# Binder Mutations on a Sigma-70 Region 4 Protein

The target is the RNA polymerase sigma-70 region 4 domain-containing protein from Alloiococcus otitis.

Target sequence: MTPREYFQQCLTLDHAVTEKQNQYELVKASILSASKISDVNVQSSPTRTHEDKLHRLFKLHDDVDKQVDELVDYKLKLSMEVNELSDDRYRMVLSERYFKGKTFEQIAQQHHYSVRWVRKLHEQALRAFEKLFPHKFMRTF

Starting binder, the first baseline: RRRISAADFEKRLKEKNPAAFPEFRQAVKEIFRTGNFHVDINSIILEFIKANGLEDLFSEEEWKELQQ

The predicted pose of the binder on its target:
Amino acid sequence: MTPREYFQQCLTLDHAVTEKQNQYELVKASILSASKISDVNVQSSPTRTHEDKLHRLFKLHDDVDKQVDELVDYKLKLSMEVNELSDDRYRMVLSERYFKGKTFEQIAQQHHYSVRWVRKLHEQALRAFEKLFPHKFMRTF
Amino acid sequence: RRRISAADFEKRLKEKNPAAFPEFRQAVKEIFRTGNFHVDINSIILEFIKANGLEDLFSEEEWKELQQ
């Protein structure tokens, strides 16, 4: 695993959590609409289809919760590791890119750098990070 | 002056009030569940410190560095 892949995982987890949460909300809305229609007729227990949808919703909620736990642990760990870098510019570029989700173009504009310099700074930051944590990037045998 | 990190917060919180760290983790989870997944973890730490009156974990200089 490369340092770039290690940091990119933060953005990948952000997307995965967002997508799972969106699925949860869509299923929830579907169940609430169907439940209101069913409830007009029911004098006894809910339908089997309604119970199956509630099971799906509970499973999705649990999956989102577990995925958020993983994302939280990853961001806390990575934030602590980034702050071990001695250079303020390295900490800034990694934080802006991977914790705040800014593009290199946005970072360049906001900090009054060229995009080329931001890309160079990012590569230097990744190399400096690798030197601090070499065991994270060793190949498995 | 050295930079303040999440590790410094964790250590100081555990020393002052070790039961509060699980509360911090739960607060972070609630922020992520509301769709704020791109929020810097340092920003979340700053909010938690302010909400719980924990500014005295840090000096004035350290507090200013955390707010960058």
């Amino acid at each position: 695993m490369t340092p770039r892949e290690y940091f990119q995982q933060c953005l990948t987890l952000d997307h995965a959590v967002t997508e799972k949460q969106n699925q949860y909300e869509l299923v929830k809305a579907s169940i609430l609409s169907a439940s209101k229609i069913s409830d007009v007729n029911v004098q006894s227990s809910p339908t089997r289809t309604h119970e199956d949808k509630l099971h799906r919703l509970f499973k999705l909620h649990d999956d989102v919760d577990k995925q958020v736990d993983e994302l939280v642990d990853y961001k806390l760990k990575l934030s602590m590791e980034v702050n071990e870098l001695s250079d303020d510019r390295y900490r800034m570029v990694l934080s802006e890119r991977y914790f705040k989700g800014k593009t290199f173009e946005q970072i360049a504009q906001q900090h009054h750098y060229s995009v080329r310099w931001v890309r160079k700074l990012h590569e230097q930051a990744l190399r400096a990070f690798e030197k601090l944590f070499p065991h994270k990037f060793m190949r498995t045998f | 002056r050295r930079r303040i990190s999440a590790a410094d917060f964790e250590k100081r919180l555990k020393e002052k009030n070790p039961a509060a760290f699980p509360e911090f983790r739960q607060a972070v989870k609630e922020i992520f569940r509301t769709g704020n997944f791109h929020v810097d973890i340092n920003s979340i730490i700053l909010e938690f410190i302010k909400a719980n009156g924990l500014e005295d974990l840090f000096s004035e200089e350290e507090w200013k560095e955390l707010q960058q």

Every structure and every verdict on binding here comes from computation, not from an experiment.

## Trial 1: I4F and E10D

Where does the I4F, E10D variant land relative to the baseline? I4 sits in the binder's leading loop and E10 in its helix 1.

Result: On par, by prediction, so the baseline stays. Both mutations are mild: one greasy side chain replaces another, and one acid replaces a slightly longer one. Neither the baseline nor the variant has a modelled pose reliable enough to read contacts from, so what these residues do at the target stays open.

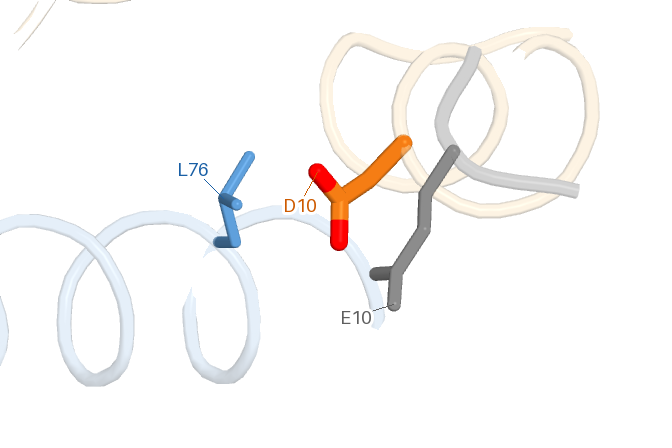
E10D on the binder, old side chain gray and new one orange, with the target's L76 in blue and the old binder laid onto the new pose. Only one of the repeated predictions is pictured each time, with dashes for its possible hydrogen bonds; some don't hold up in repeat predictions, and the text doesn't count them.

## Trial 2: I4E, K29I and R33L

Better, worse or tie: which tag fits the I4E, K29I, R33L variant? K29 and R33 are both in the binder's helix 2.

Result: Worse, the model predicts, and none of the three is kept. Together they add an acid and remove two positive charges. That shift in charge may be what hurts, but with no dependable pose on either side, no contact can confirm it or single out one mutation.

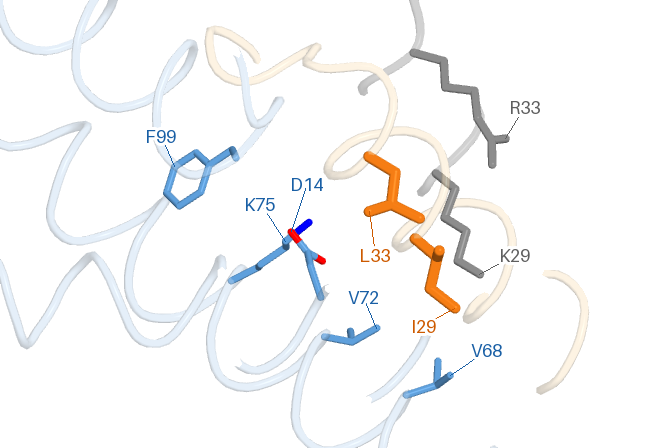
K29I and R33L on the binder, near the target's D14, V68, V72, K75 and F99, with the old binder laid onto the new pose.

## Trial 3: R3P and F37P

Could R3P with F37P weaken the interaction with the target? Both positions are in binder loops, R3 near the start of the chain and F37 between helices 2 and 3.

Result: Unlikely; binding is predicted to stay similar, and the baseline is unchanged. Proline removes a positive charge at position 3 and an aromatic ring at position 37. The modelled pose is too uncertain to show whether either side chain was doing anything at the target.

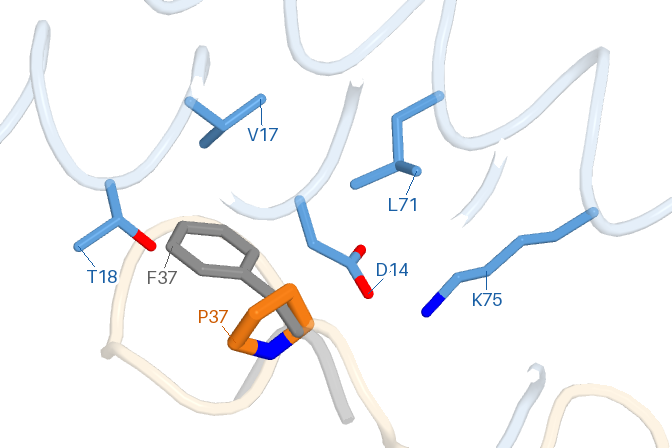
F37P on the binder, with the target's D14, V17, T18, L71 and K75.

## Trial 4: K29Y, R33I and I41F

Would K29Y, R33I and I41F together disrupt binding to the target? The first two sit in the binder's helix 2, the third in helix 3.

Result: Yes, binding is predicted to be worse, and the mutations are dropped. As in trial 2, positions 29 and 33 both lose their positive charge, which is a possible reason. I41F, a swap for a larger greasy side chain, came along with them, so its own effect is unknown. Contacts cannot be read with confidence here.

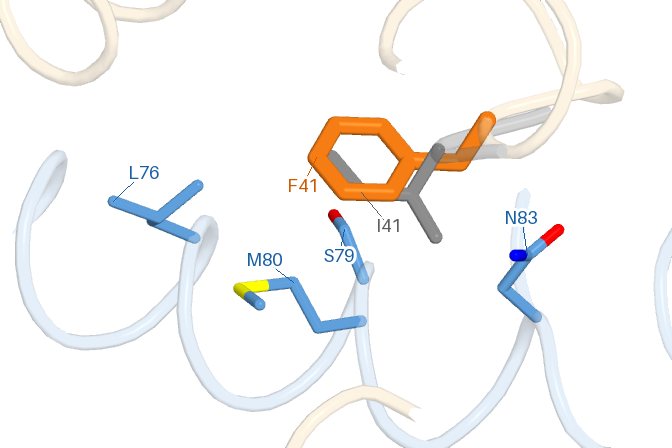
I41F on the binder, near the target's L76, S79, M80 and N83, with the old binder laid onto the new pose.

## Trial 5: R3P and V39A

If you have time, could you check whether R3P with V39A gives the target a stronger partner than the baseline? Both residues are in binder loops.

Result: No, an equivalent one, as far as the prediction goes. The baseline stays. V39A only trims a greasy side chain, and R3P has already appeared in a tie. Without a trustworthy pose, it is unclear whether either residue meets the target at all.

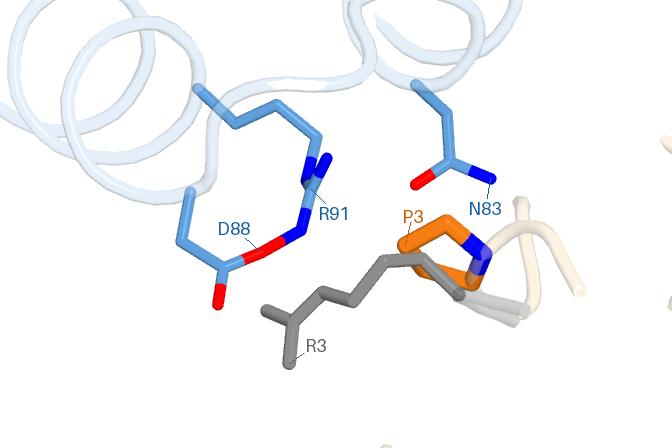
R3P on the binder, with the target's N83, D88 and R91.

## Trial 6: R3Y, K29N and N42H

Where does the R3Y, K29N, N42H variant land? It touches the leading loop, helix 2 and helix 3 of the binder.

Result: Below the baseline, by prediction, and nothing is carried forward. Two positive charges go, at positions 3 and 29. R3P tied while removing the same charge at position 3, so the loss at K29 is the likelier suspect, though N42H could also contribute. The pose is too unsure to settle it.

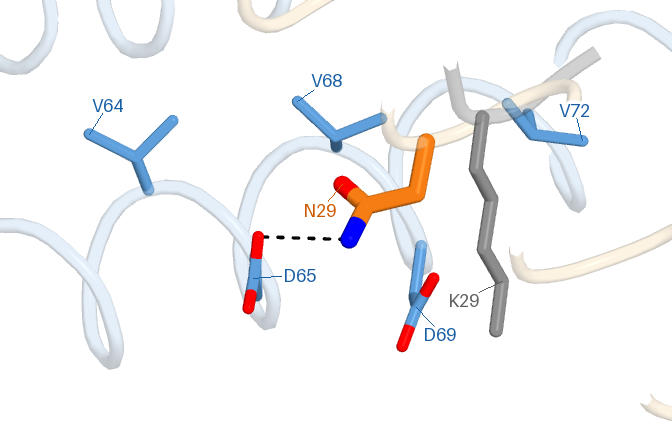
K29N on the binder, with the target's V64, D65, V68, D69 and V72.

## Trial 7: F32L and H38N

How would you tag the F32L, H38N variant: better, worse or tie? F32 is in the binder's helix 2 and H38 in the loop that follows.

Result: Tie, according to the prediction, so the baseline stands. Both mutations remove a ring: leucine stays greasy, and asparagine stays polar. No reliable contacts exist before or after, so this tie says little about what either position does in a well-defined interface.

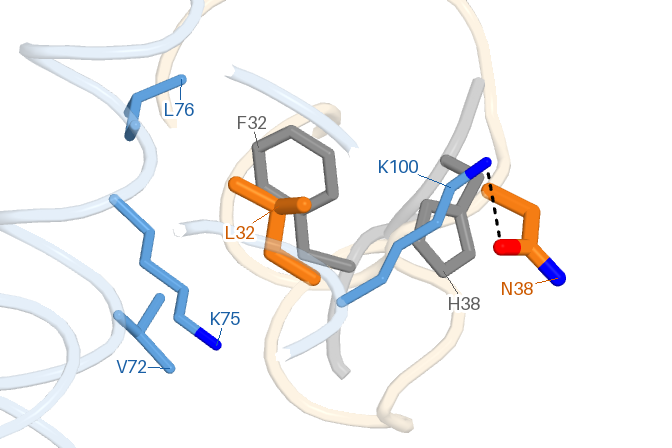
F32L and H38N on the binder, near the target's V72, K75, L76 and K100, with the old binder laid onto the new pose.

## Trial 8: R3P and I4F

Could R3P with I4F weaken the interaction? These are neighbors in the binder's leading loop.

Result: Unlikely; predicted binding stays about the same, and the baseline is kept. Each mutation has been part of a tie before, and the pair ties too. The model gives no firm placement for this loop, so the contacts offer no explanation.

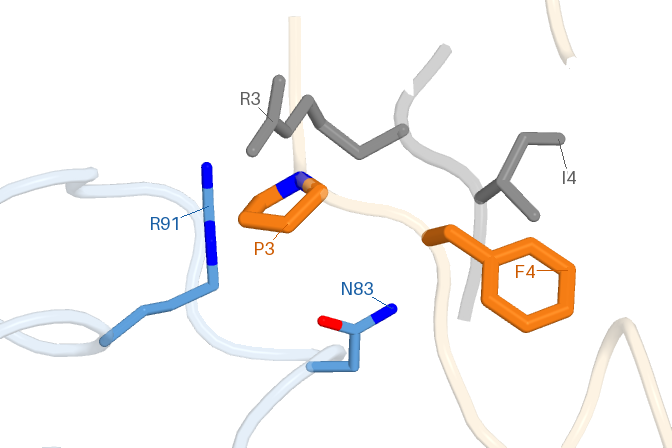
R3P and I4F on the binder, near the target's N83 and R91, with the old binder laid onto the new pose.

## Trial 9: S5R and F37I

Would S5R with F37I disrupt binding to the target? S5 is in the leading loop, F37 in the loop between helices 2 and 3.

Result: No, binding is predicted to be far better, and both mutations enter the new baseline. The pose is now confident. The R5 side chain hydrogen-bonds to the backbone of the target's N83 and rests against that residue, though it sits near R91, another positive charge. I37 lies against the target's D14 and L71, while its backbone hydrogen-bonds to K75. Isoleucine's greasy side chain plausibly suits L71, but the two mutations came together and cannot be ranked.

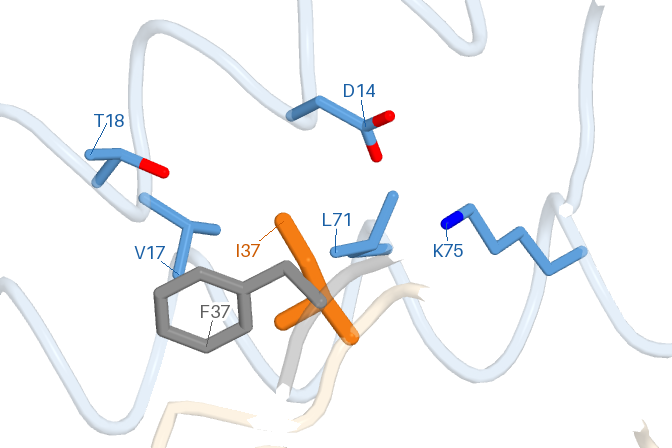
F37I on the binder, with the target's D14, V17, T18, L71 and K75.

## Trial 10: R5T and E10M

If time allows, could you check whether R5T with E10M makes a stronger partner than the new baseline?

Result: Yes, a stronger one, by prediction, and both are carried forward. T5 keeps a hydrogen bond to the target's N83 without arginine's charge near R91. R2 on the binder, however, now bonds to the backbone of N83 and sits near R91 itself. At position 10, glutamate met only M80, whereas methionine reaches L76 and M80. A greasy side chain probably suits that pair better than an acid. Elsewhere, A7 gains contact with N83, and I41 loses K75 and L76.

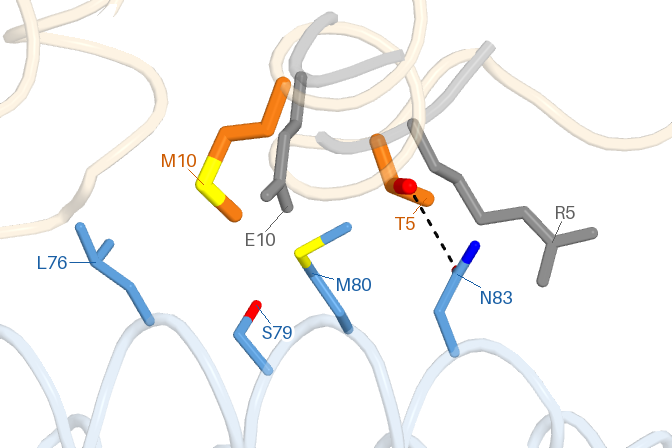
R5T and E10M on the binder, near the target's L76, S79, M80 and N83, with the old binder laid onto the new pose.

## Trial 11: A7D, V28M and F32E

Where does the A7D, V28M, F32E variant land? A7 is in helix 1 of the binder, V28 and F32 in helix 2.

Result: Far below the baseline, the model predicts, so all three are rejected. Before, A7 lay against the target's M80 and N83, V28 against V72, and F32 against L71, V72 and K75, with F32's backbone also bonded to Q21. Afterwards the confident pose is gone. Putting an acid where F32 met greasy L71 and V72 is a likely cause, but the trial cannot separate the three.

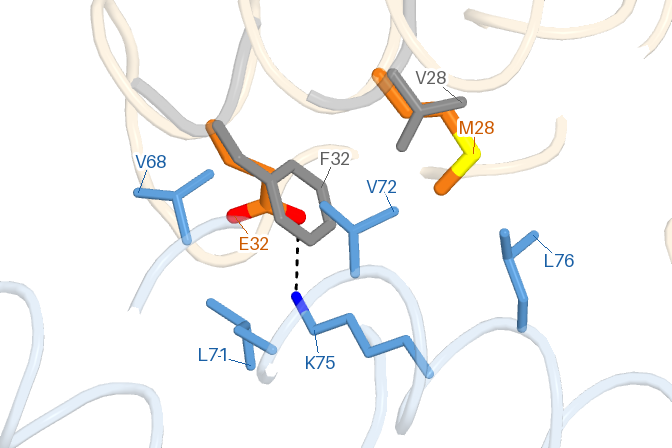
V28M and F32E on the binder, with the target's V68, L71, V72, K75 and L76.

## Trial 12: P22A, L46I and Q67K

Which tag suits the P22A, L46I, Q67K variant: better, worse or tie? The positions are in helix 2, helix 3 and the tail of the binder.

Result: Better, by prediction, and all three join the baseline. None of these residues has a lasting contact with the target before or after. Elsewhere, I41 regains L76, while A7 loses M80 and M10 loses L76. These mixed shifts do not explain the gain.

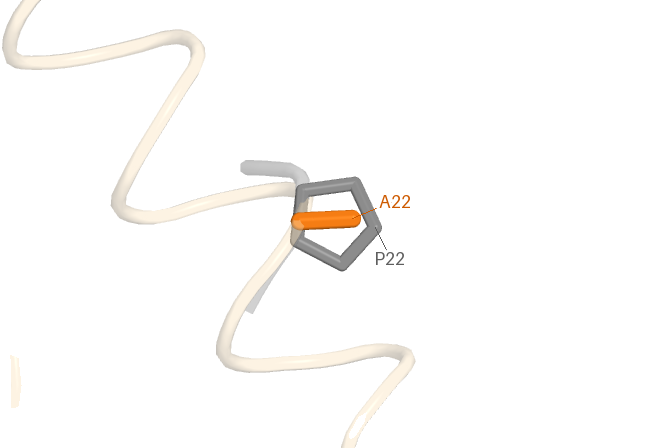
P22A on the binder, with no target residue close enough to be drawn.

## Trial 13: F32W and H38T

Could F32W with H38T weaken the interaction with the target?

Result: Yes, it is predicted to weaken it greatly, and the baseline stays. F32 had been lying against the target's V68, L71, V72 and K75, and H38 had been hydrogen-bonding to D14 and resting on K100 and G101. The variant has no dependable pose. Size may be the problem, since tryptophan is bulkier than phenylalanine and threonine smaller than histidine, but either mutation could be responsible.

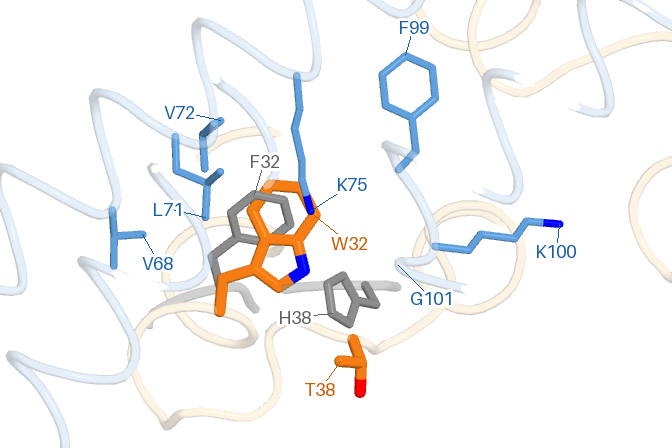
F32W and H38T on the binder, with the target's V68, L71, V72, K75, F99, K100 and G101.

## Trial 14: D8T and K11F

Would D8T with K11F disrupt binding? Both residues are in the binder's helix 1.

Result: Yes, binding is predicted to be worse, and neither is kept. T8 still hydrogen-bonds to the target's N83, as D8 did. K11 had paired its charge with E84 and rested on M80; F11 makes only slight contact with M80. The lost charge pair is a plausible reason. F21 gains contact with M80, while R2 moves away from N83 and R91.

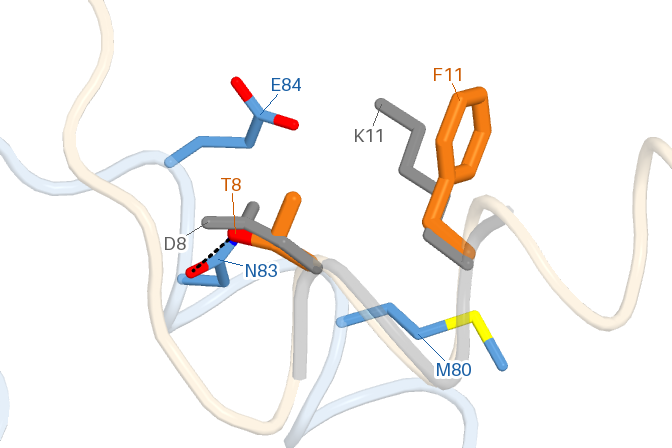
D8T and K11F on the binder, with the target's M80, N83 and E84.

## Trial 15: N42G and I45V

If you have a moment, could you check whether N42G with I45V gives the target a stronger partner? Both are in the binder's helix 3.

Result: Yes, a stronger one is predicted, and both enter the baseline. N42 had only a faint contact with the target's S79, which G42 gives up, and position 45 meets nothing steady either way. The contacts leave the improvement unexplained.

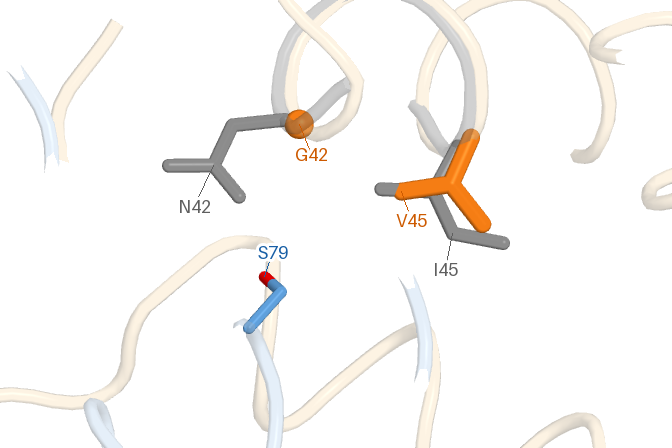
N42G and I45V on the binder, with the target's S79.

## Trial 16: F24Y, F32R and D40Y

Where does the F24Y, F32R, D40Y variant land? The first two are in helix 2 of the binder, the last in the loop before helix 3.

Result: Far below the baseline, by prediction, so none is kept. F24 had rested on the target's L76, F32 on V68, L71, V72 and K75, and D40 lightly on K100. The confident pose disappears. F32R places a positive charge where a ring met greasy residues and the positive K75, a likely but unisolated cause.

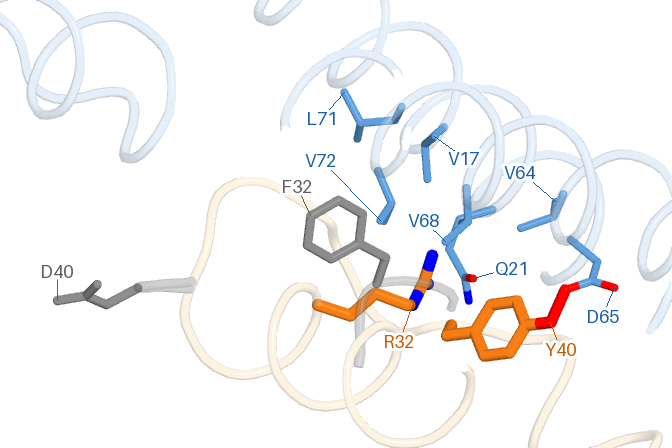
F32R and D40Y on the binder, with the target's V17, Q21, V64, D65, V68, L71 and V72.

## The best design

The best design is the baseline left by trial 15, predicted to be far better than the start. It carries S5T, E10M, P22A, F37I, N42G, I45V, L46I and Q67K.

Final binder: RRRITAADFMKRLKEKNPAAFAEFRQAVKEIFRTGNIHVDIGSIVIEFIKANGLEDLFSEEEWKELKQ

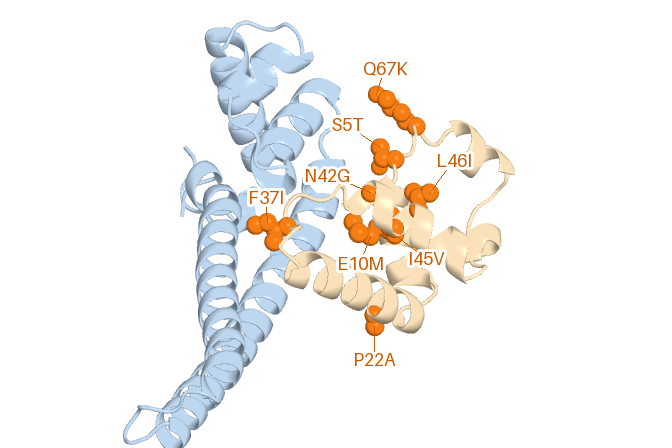
The whole final complex, target pale blue and binder pale orange, with the side chains that differ from the start as orange spheres.

## What this target wants from a binder

The predictions favor a greasy core on the binder's helix 2. F32 sits against the target's V68, L71, V72 and K75, with V28 on V72 and F24 on L76. Tryptophan, glutamate and arginine at position 32 all appear in far worse variants, always with other mutations. Leucine tied, but only before there was a confident pose.

Around that core, the predictions favor positive charge facing the target's acids: R25 toward D69 and D73, K29 toward D65 and D69, R33 toward D65, and K11 toward E84. Every variant that removes the charge at 29, 33 or 11 is predicted to be worse, though never as a single mutation. R25 is untested.

Near the target's N83, small or polar residues look suitable: T5, A7 and D8, with R2 reaching the backbone. Methionine at 10 fits beside M80. In the loop after helix 2, I37 meets D14 and L71, and H38 meets D14, K100 and G101.

What to avoid, then, is charge or extra bulk at position 32 and the loss of positive charge facing the acids. Helix 3 and the tail also matter in ways the contacts do not show, so a residue far from the target is not necessarily a neutral one.